A binder for this site had to cover exposed aromatic and aliphatic side chains while accommodating the charges and polar backbone groups among them. Burying nonpolar surface is generally favorable, but a polar group stripped of its water needs a new partner. The target was an LprI-like N-terminal domain-containing lysozyme inhibitor protein from Alphaproteobacteria, and the binder was a helical minibinder of 82 residues.

Target sequence: MRGLLVAALILPWPAMAQNLVFDIAPVETCLATGGGQMCPGLAAEACINATSDGYTTVGMGACTDYERAVWDRWLNEEYQALMIKLKAQDAEAMSYAPKQADALREMQRAWIGFRDAKCAYVASQWGGGTGAGPASVSCHLHETASQLFYLQSSQFGE

Starting binder: DFDDLSAAEFFMRMLARLMAKHLKKQKKKNGDDDDDDDDDDDIKKAKTMAKLMPSYFREHPDATFEEAMEGVLKAYDKKQAQ

This is the structural model for those sequences.
Amino acid sequence: MRGLLVAALILPWPAMAQNLVFDIAPVETCLATGGGQMCPGLAAEACINATSDGYTTVGMGACTDYERAVWDRWLNEEYQALMIKLKAQDAEAMSYAPKQADALREMQRAWIGFRDAKCAYVASQWGGGTGAGPASVSCHLHETASQLFYLQSSQFGE
Amino acid sequence: DFDDLSAAEFFMRMLARLMAKHLKKQKKKNGDDDDDDDDDDDIKKAKTMAKLMPSYFREHPDATFEEAMEGVLKAYDKKQAQ
């Protein structure tokens, strides 16, 4: 009975994660020194150069996806903070005023759909070649970082 | 001012930087280090090579990016020799 292991649920990631040398620090340093729009992609590039198989289509895709995931987490954090702020503002507004939180949620839902379609179009330009994967993930990274910058600057009257 | 790169241009910029690093690595292997070649020519070459990558992958779908960079470099040099 003790030989029946459920450790198989953990195994899907080890082969992809074991060889990557990923660190978000290049992006964080760039942002801290005011690099803004120049910062996306810097950690992916560092990962590609530091990882022994980084220049493969799998390695480039994985390195880029790790940075994309960091931007996604930062975007979700900004969205949630903004949502809390807008809900508080909506609660104090006149009853006939449009709900800002609802508008933000609808905009973000539409943006997700557009991002996915846009990145599918970008990837299609690579034909059926294995370079389409890194191109798609790179598109997702760029679009996610751009949306974060937009949400951070979207309010008037701070 | 907002610097809007298209998603395609973003990936091409990343490839160009990786390509430029690859070209410097090739110069070092050939013992051509410390040559004061202007970085502008290397950057222009790297940008041109990056633009050839999608068609190279369509013709060689199983290539690695390193193999594709070498193949594009060879094709670029062949055209310049004409």
């Amino acid at each position: 009975m003790r030989g029946l292991l459920v450790a198989a649920l953990i195994l899907p990631w080890p082969a992809m994660a074991q060889n990557l040398v990923f660190d978000i620090a290049p992006v964080e340093t760039c942002l801290a020194t005011g690099g803004g729009q120049m910062c996306p992609g810097l950690a992916a590039e560092a990962c590609i150069n530091a990882t022994s198989d980084g220049y493969t289509t799998v390695g480039m895709g994985a390195c880029t996806d790790y940075e994309r995931a960091v931007w996604d987490r930062w975007l979700n954090e900004e969205y949630q903070a903004l949502m809390i702020k807008l809900k508080a503002q909506d609660a104090e507004a006149m009853s006939y005023a449009p709900k800002q939180a609802d508008a933000l949620r609808e905009m973000q839902r539409a943006w997700i759909g557009f991002r996915d379609a846009k990145c599918a179009y970008v990837a299609s330009q690579w034909g059926g070649g294995t370079g389409a994967g890194p191109a798609s993930v790179s598109c997702h990274l760029h679009e996610t970082a751009s949306q974060l910058f937009y949400l951070q600057s979207s309010q008037f009257g701070e | 001012d907002f610097d809007d790169l298209s998603a395609a241009e973003f990936f091409m910029r990343m490839l160009a930087r990786l390509m430029a690093k690859h070209l410097k690595k090739q110069k070092k292997k050939n013992g051509d280090d410390d040559d004061d070649d202007d970085d502008d020519d290397d950057i222009k070459k790297a940008k041109t090579m990056a633009k050839l990558m999608p068609s190279y992958f369509r013709e060689h779908p199983d290539a690695t990016f390193e193999e594709a960079m070498e193949g594009v470099l060879k094709a670029y040099d062949k055209k310049q020799a004409q």

All structures and outcomes described here were computed predictions, not experimental measurements.

At the start, the binder's first helix lay against the target's His142, Trp126, Glu45 and Tyr55. Its second helix also met Trp126, and its third reached Tyr55 and Met60. Each round made substitutions in the working design, the best one found so far, and was judged against it.

## Round 1: L15F

The substitution modeled here was L15F, and it appeared to impair binding. Leu15, in the binder's first helix, had rested against target Trp126, but with phenylalanine the binder could not be placed reliably. A rigid ring may have fitted poorly where several binder side chains already gathered around the tryptophan. Leucine was kept.

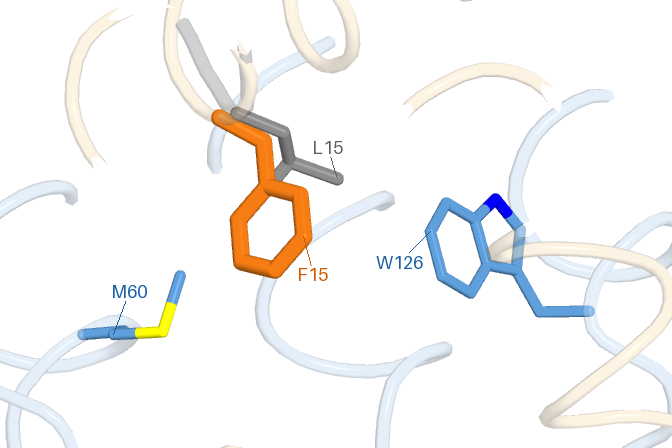
L15F beside target Met60 and Trp126, with the old side chain in gray, the new one in orange and target residues in blue. The close-ups each come from a single predicted structure, whose polar contacts are dashed; the text goes by what most predictions agree on, which may be fewer bonds.

## Round 2: M14Y

Against the target, the M14Y variant was predicted to perform worse than the working design. In the first helix, Met14 had touched target Glu45, and tyrosine reached Ile48 as well. However, binder Leu18 lost Ile48, and binder Phe65 lost its backbone hydrogen bond to target Tyr55. The ring may have gained its contact by displacing its neighbors, and methionine stayed.

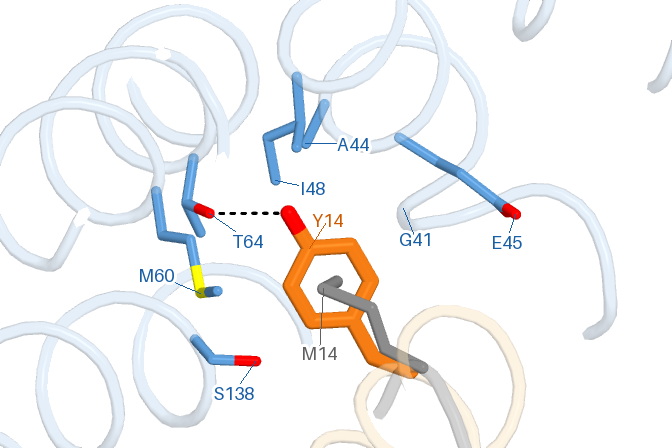
M14Y among target residues including Ala44, Glu45 and Ile48.

## Round 3: R17Y

As for R17Y, the binder ended up with weaker predicted binding. Arg17 in the first helix had formed a salt bridge with target Glu45, whereas neutral tyrosine only leaned against it. Binder Met12 also lost contact with target Trp126. Arginine was retained, its guanidinium group plausibly a better match for the carboxylate.

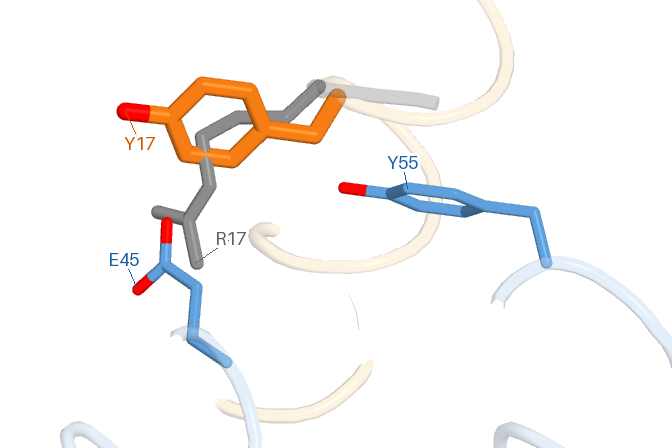
R17Y near target Glu45 and Tyr55, with the old binder superimposed on the new pose.

## Round 4: R13Y

This round examined R13Y, and the prediction was reduced binding. Arg13 in the first helix had only grazed the target loop holding Gln37, Met38 and Pro40. Tyrosine settled against Met38, and no contact was lost elsewhere, so the contacts did not explain the result. The substitution was dropped.

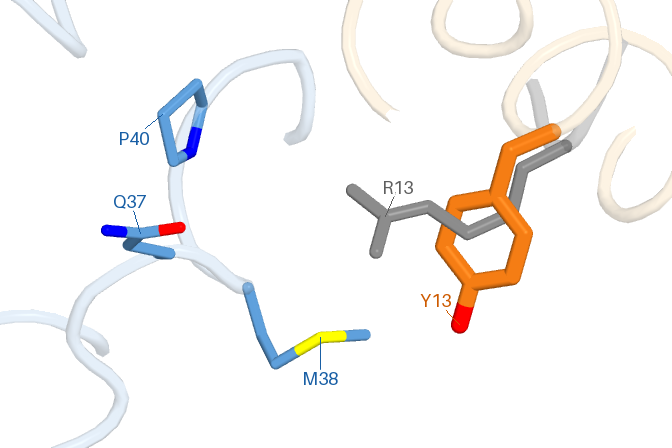
R13Y beside target Gln37, Met38 and Pro40.

## Round 5: F2P and M69F

With F2P and M69F in place, predicted binding rose. In the binder's N-terminal loop, Phe2 had merely brushed target Gln37, while proline lay against Met38. In the third helix, Met69 had contacted target Tyr55, which phenylalanine scarcely reached. Binder Arg17 and Leu18 also gained packing against target Glu45.

Proline restricts the backbone and may have steadied the loop, but neither substitution was tested alone, so neither could take the credit. Both entered the working design.

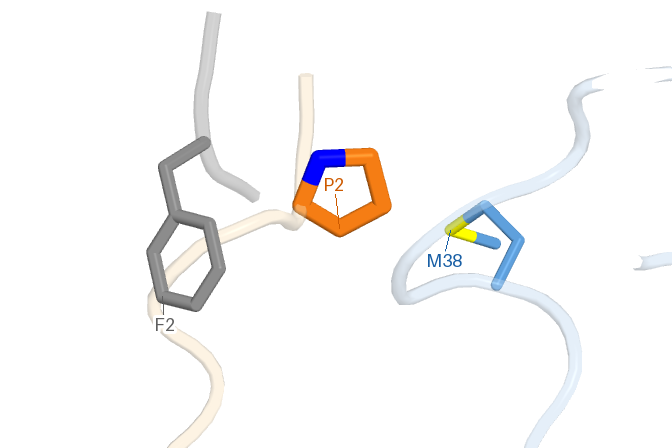
F2P beside target Met38, with the old binder superimposed on the new pose.

## Round 6: P54G and P61K

Modeled together, P54G and P61K appeared to impair binding severely. Pro54 in the second helix had sat against target Trp126, and Pro61 in the following loop had hydrogen-bonded through its backbone to target Thr130. The variant gave no dependable bound structure. Removing both prolines may have loosened this segment, although their effects could not be separated. Both were kept.

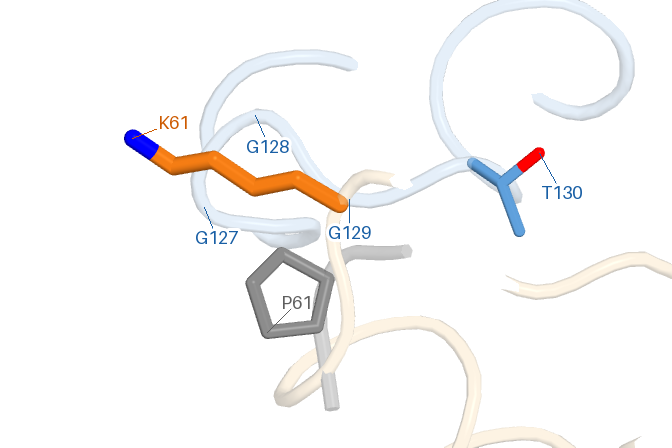
P61K beside the target stretch from Gly127 to Thr130.

## Round 7: F65M

The F65M variant performed worse against the target than the working design in the prediction. From the third helix, Phe65 had spanned target Thr57, Met60, Gly131 and Pro134, while methionine reached only Thr56 and Met60. New contacts from binder Leu18 and Phe69 to target Tyr55 did not compensate. A broad ring seemed to fill this surface better than a slender chain, and phenylalanine remained.

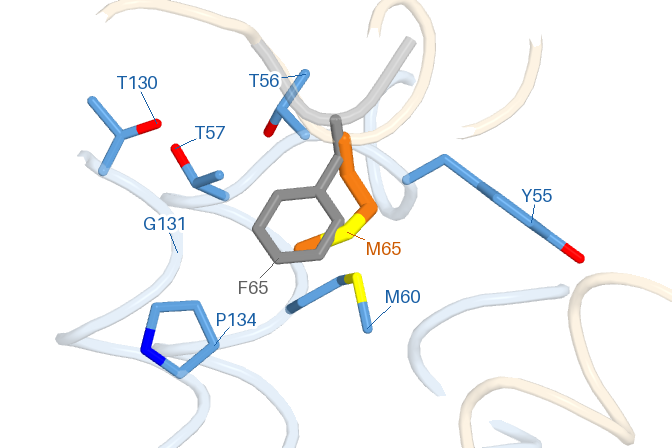
F65M among target residues including Thr56, Thr57, Met60 and Pro134.

## Round 8: M12W

As for M12W, computed binding ended up weaker. Met12 in the first helix had touched target Trp126, but the new tryptophan found no lasting contact with the target. A flexible chain could presumably adapt to that surface where a bulky indole could not. The working design was unchanged.

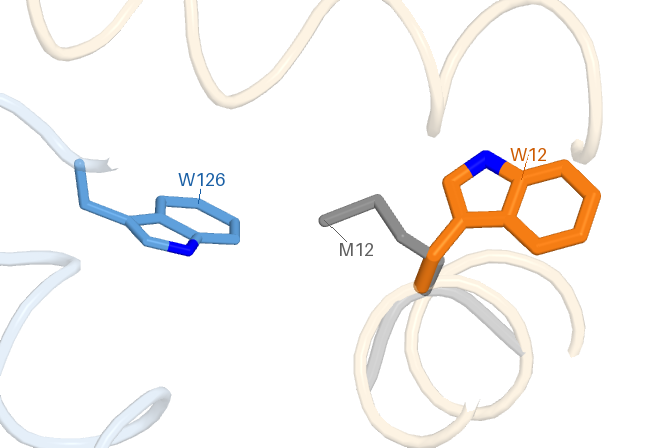
M12W beside target Trp126.

## Round 9: F11M

Next came F11M, for which the prediction was enhanced binding. Phe11 in the first helix had contacted target Met60, Trp126, Pro134, Ala135 and Ser138. Methionine exchanged Met60 and Pro134 for Val122 and Cys139, perhaps because it could bend along the target helices while remaining nonpolar.

Elsewhere, binder Leu18 gained packing and a backbone hydrogen bond with target Tyr55, while binder Ala7, Phe10 and Leu15 gave up some contact. Met11 was carried forward.

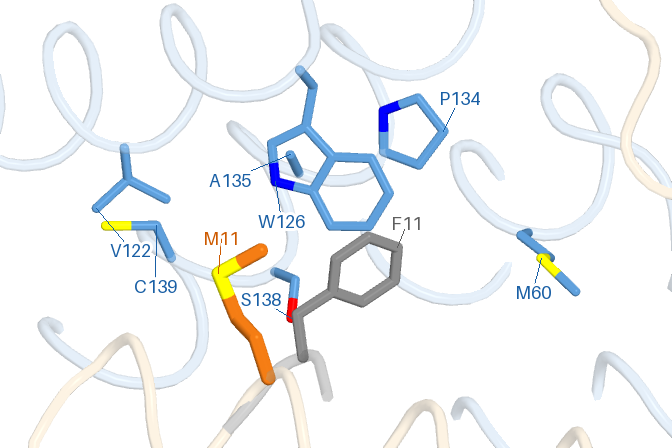
F11M among target residues including Val122, Trp126, Ala135, Ser138 and Cys139.

## Round 10: M11R

With M11R in place, predicted binding fell sharply. Met11 had occupied the largely nonpolar patch around target Val122, Trp126 and Cys139, and the arginine variant had no trustworthy placement. Burying a charge there without an acidic partner was probably costly, which suggested that flexibility helped only in a nonpolar side chain. Methionine stayed.

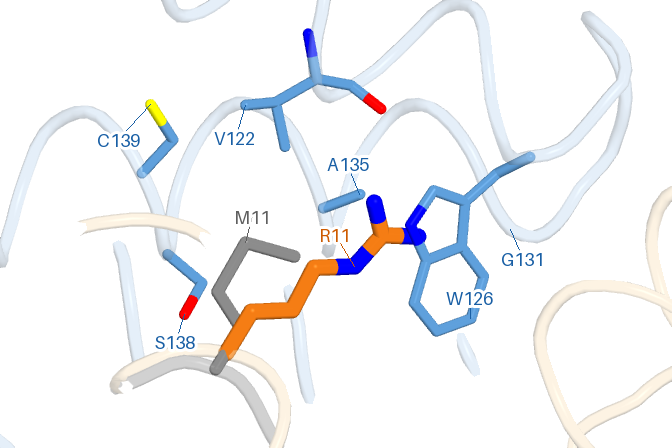
M11R overlaid on the earlier design's pose, near target Val122, Trp126, Ala135 and Cys139.

## Round 11: L18N

The substitution modeled in this case was L18N, and it appeared to weaken binding greatly. Leu18 in the first helix had nestled among target Glu45, Ile48 and Tyr55. With asparagine, the bound arrangement was uncertain. The two residues are similar in size, so the likely cause was a polar amide replacing hydrocarbon. Leucine was retained.

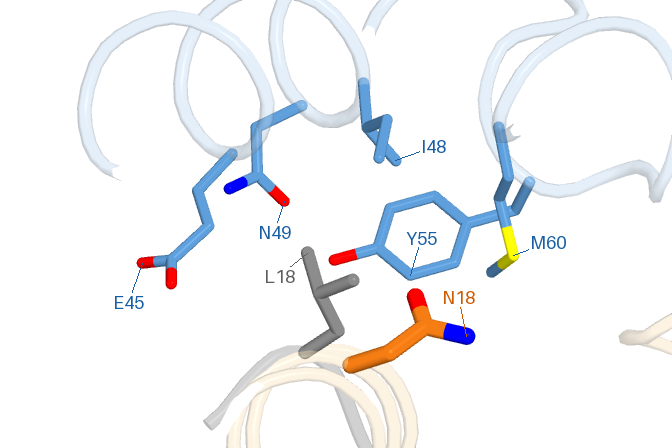
L18N overlaid on the earlier design's pose, near target Glu45, Ile48 and Tyr55.

## Round 12: K25L and F65V

Against the target, the variant with K25L and F65V was predicted to perform far worse than the working design. Lys25 in the first helix had only skimmed target Asn49 and Tyr55, while binder Phe65 by then lay against Tyr55, Thr56 and Met60. No reliable complex emerged. Valine may have been too short to replace the ring, consistent with F65M, but K25L could also have contributed. Neither was adopted.

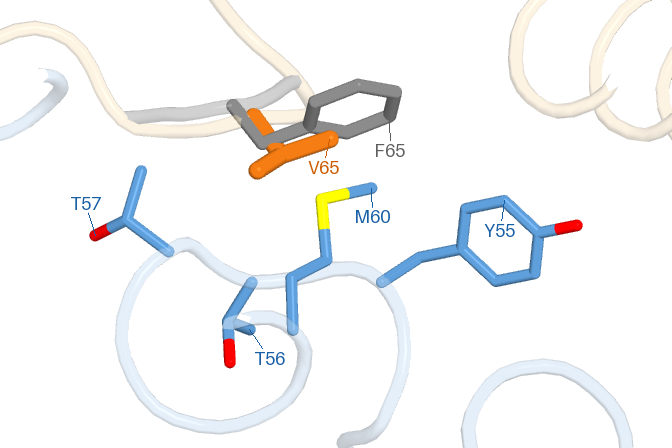
F65V overlaid on the earlier design's pose, near target Tyr55, Thr56, Thr57 and Met60.

## Round 13: R13K and M14Y

As for R13K with M14Y, the binder ended up with much weaker predicted binding. Its Arg13 had been resting on target Met38, and its Met14 on Glu45, but the variant could not be positioned with confidence. M14Y had been unfavorable alone in an earlier design, making it a plausible contributor, while the role of R13K remained unknown. Both were discarded.

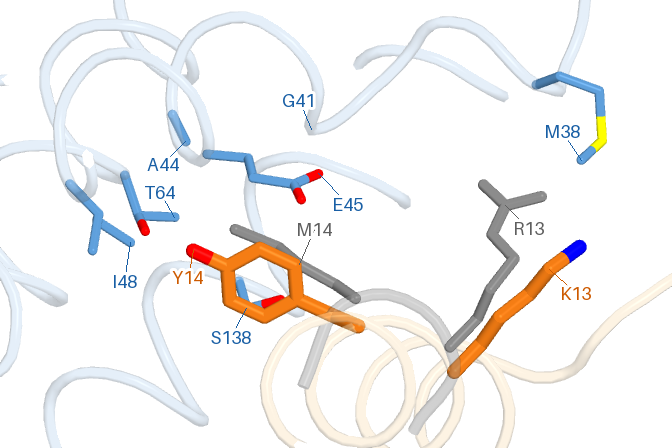
R13K and M14Y near target residues including Met38, Glu45 and Ile48.

## Round 14: L15K

This round examined L15K, and the prediction was greatly reduced binding. Binder Leu15 made only glancing contact with target Trp126 at this stage, yet lysine left the binder without a credible bound position. So slight a contact hardly explained the result, though a charge may have disturbed the nonpolar surroundings or the binder's own packing. Leucine stayed.

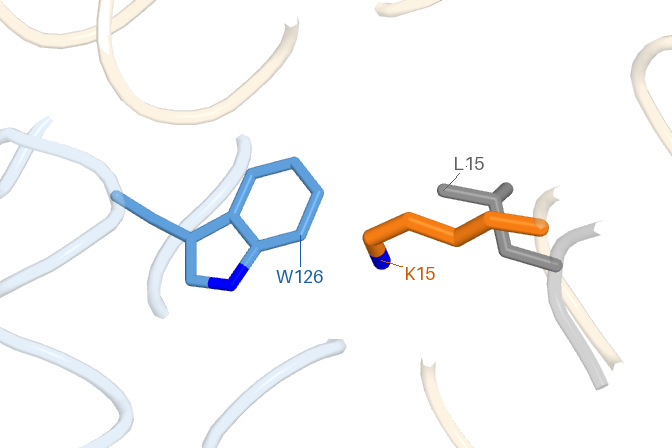
L15K beside target Trp126.

## Round 15: K21L

With K21L in place, computed binding dropped steeply. Lys21 in the first helix had lain against target Asn49, whereas leucine met Tyr55. Binder Leu18 lost its backbone hydrogen bond to that tyrosine, and binder Met11 lost target Ser138 and Cys139. The new nonpolar contact may have shifted the helix at the expense of its other partners. Lysine was kept.

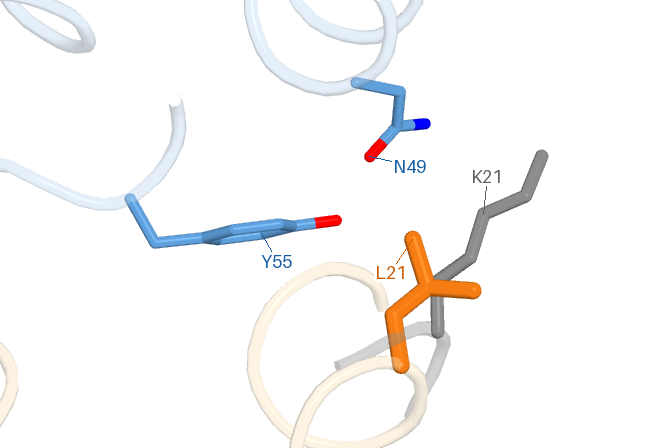
K21L beside target Asn49 and Tyr55.

## Round 16: R17K

When R17K was modeled, it appeared to impair binding severely. Lysine preserved the salt bridge to target Glu45 and added contact with Tyr55. Among other rearrangements, however, binder Met11 lost target Val122 and Cys139, and binder Arg13 lost Met38. Taken with R17Y, this suggested that charge alone was insufficient and that arginine's reach and geometry mattered. Arg17 remained.

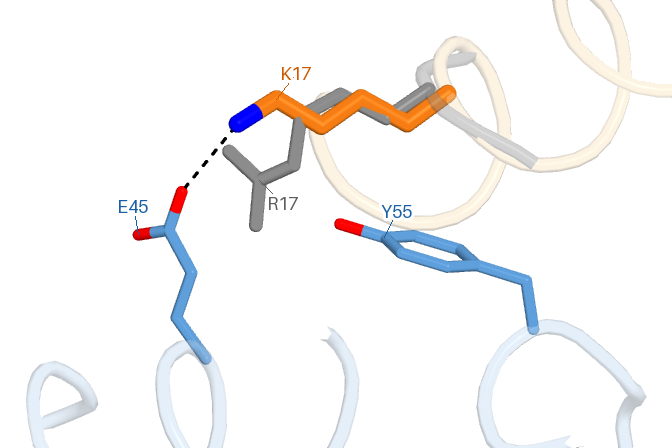
R17K near target Glu45 and Tyr55, with the old binder superimposed on the new pose.

## Round 17: R58K

The R58K variant was predicted to perform worse against the target than the working design. Arg58 in the second helix had lain along target Gln125, Trp126 and Gly127, hydrogen-bonding to the Gln125 backbone. Lysine lost both that bond and the tryptophan contact. A flat guanidinium can donate hydrogen bonds while lying against a ring, which probably suited this spot. Arginine was retained.

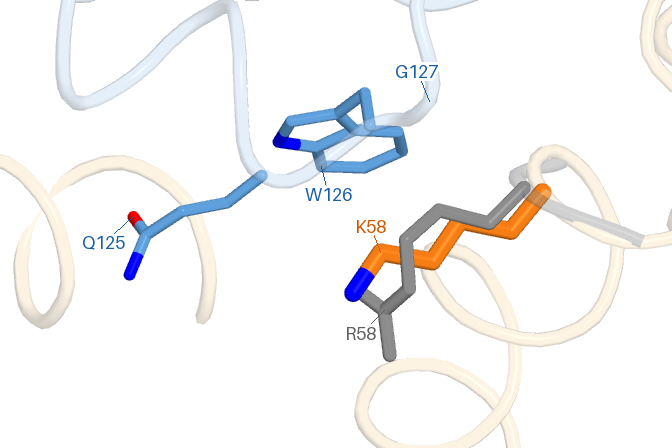
R58K beside target Gln125, Trp126 and Gly127.

## Round 18: A7V

As for A7V, the binder ended up with much stronger predicted binding. Ala7, near the beginning of the first helix, had touched target His142. Valine kept that contact and extended to Lys118 and Cys139, its added methyl groups apparently filling unused space. Binder Met14 also gained contact with target Ala44, and binder Leu15 returned to Trp126. Val7 was carried forward.

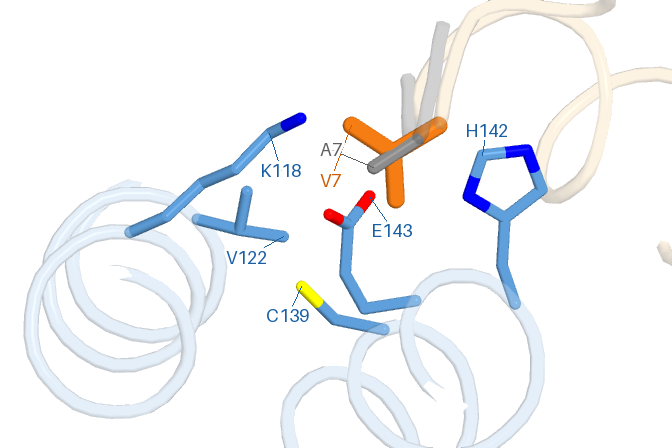
A7V among target residues including Lys118, Cys139 and His142.

The best design overall combined F2P, A7V, F11M and M69F. It was predicted to bind far better than the starting design, and its interface was modeled with confidence.

Final binder: DPDDLSVAEFMMRMLARLMAKHLKKQKKKNGDDDDDDDDDDDIKKAKTMAKLMPSYFREHPDATFEEAFEGVLKAYDKKQAQ

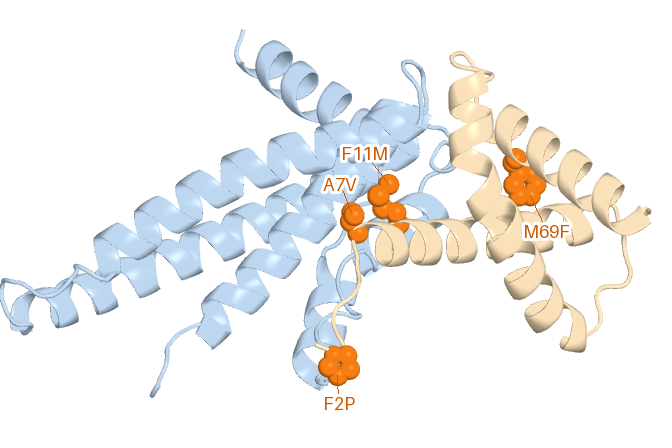
The whole final complex, with the target in pale blue, the binder in pale orange and side chains that differ from the start as orange spheres.

For this target, the predictions favored a closely fitted nonpolar face on the binder's first helix. That meant compact Val7 against target Cys139 and His142, flexible Met11 against Val122 and Trp126, and Leu18 against Ile48 and Tyr55. The third helix did best with aromatic Phe65 over target Met60. Arginine was preferred even to lysine at binder positions 17 and 58, facing target Glu45 and the Gln125 backbone respectively, and lysine was preferred to leucine at position 21. Binder Phe10, Met53 and Phe57 also lined the interface but were never varied.

The predictions disfavored aromatic replacements at binder positions 12 through 15, positive charge at 11 or 15, a polar amide at 18, and the joint removal of Pro54 and Pro61. An added contact was not enough in itself, and the favored side chains appeared to be those whose shape and polarity suited both the target surface and their neighbors on the binder.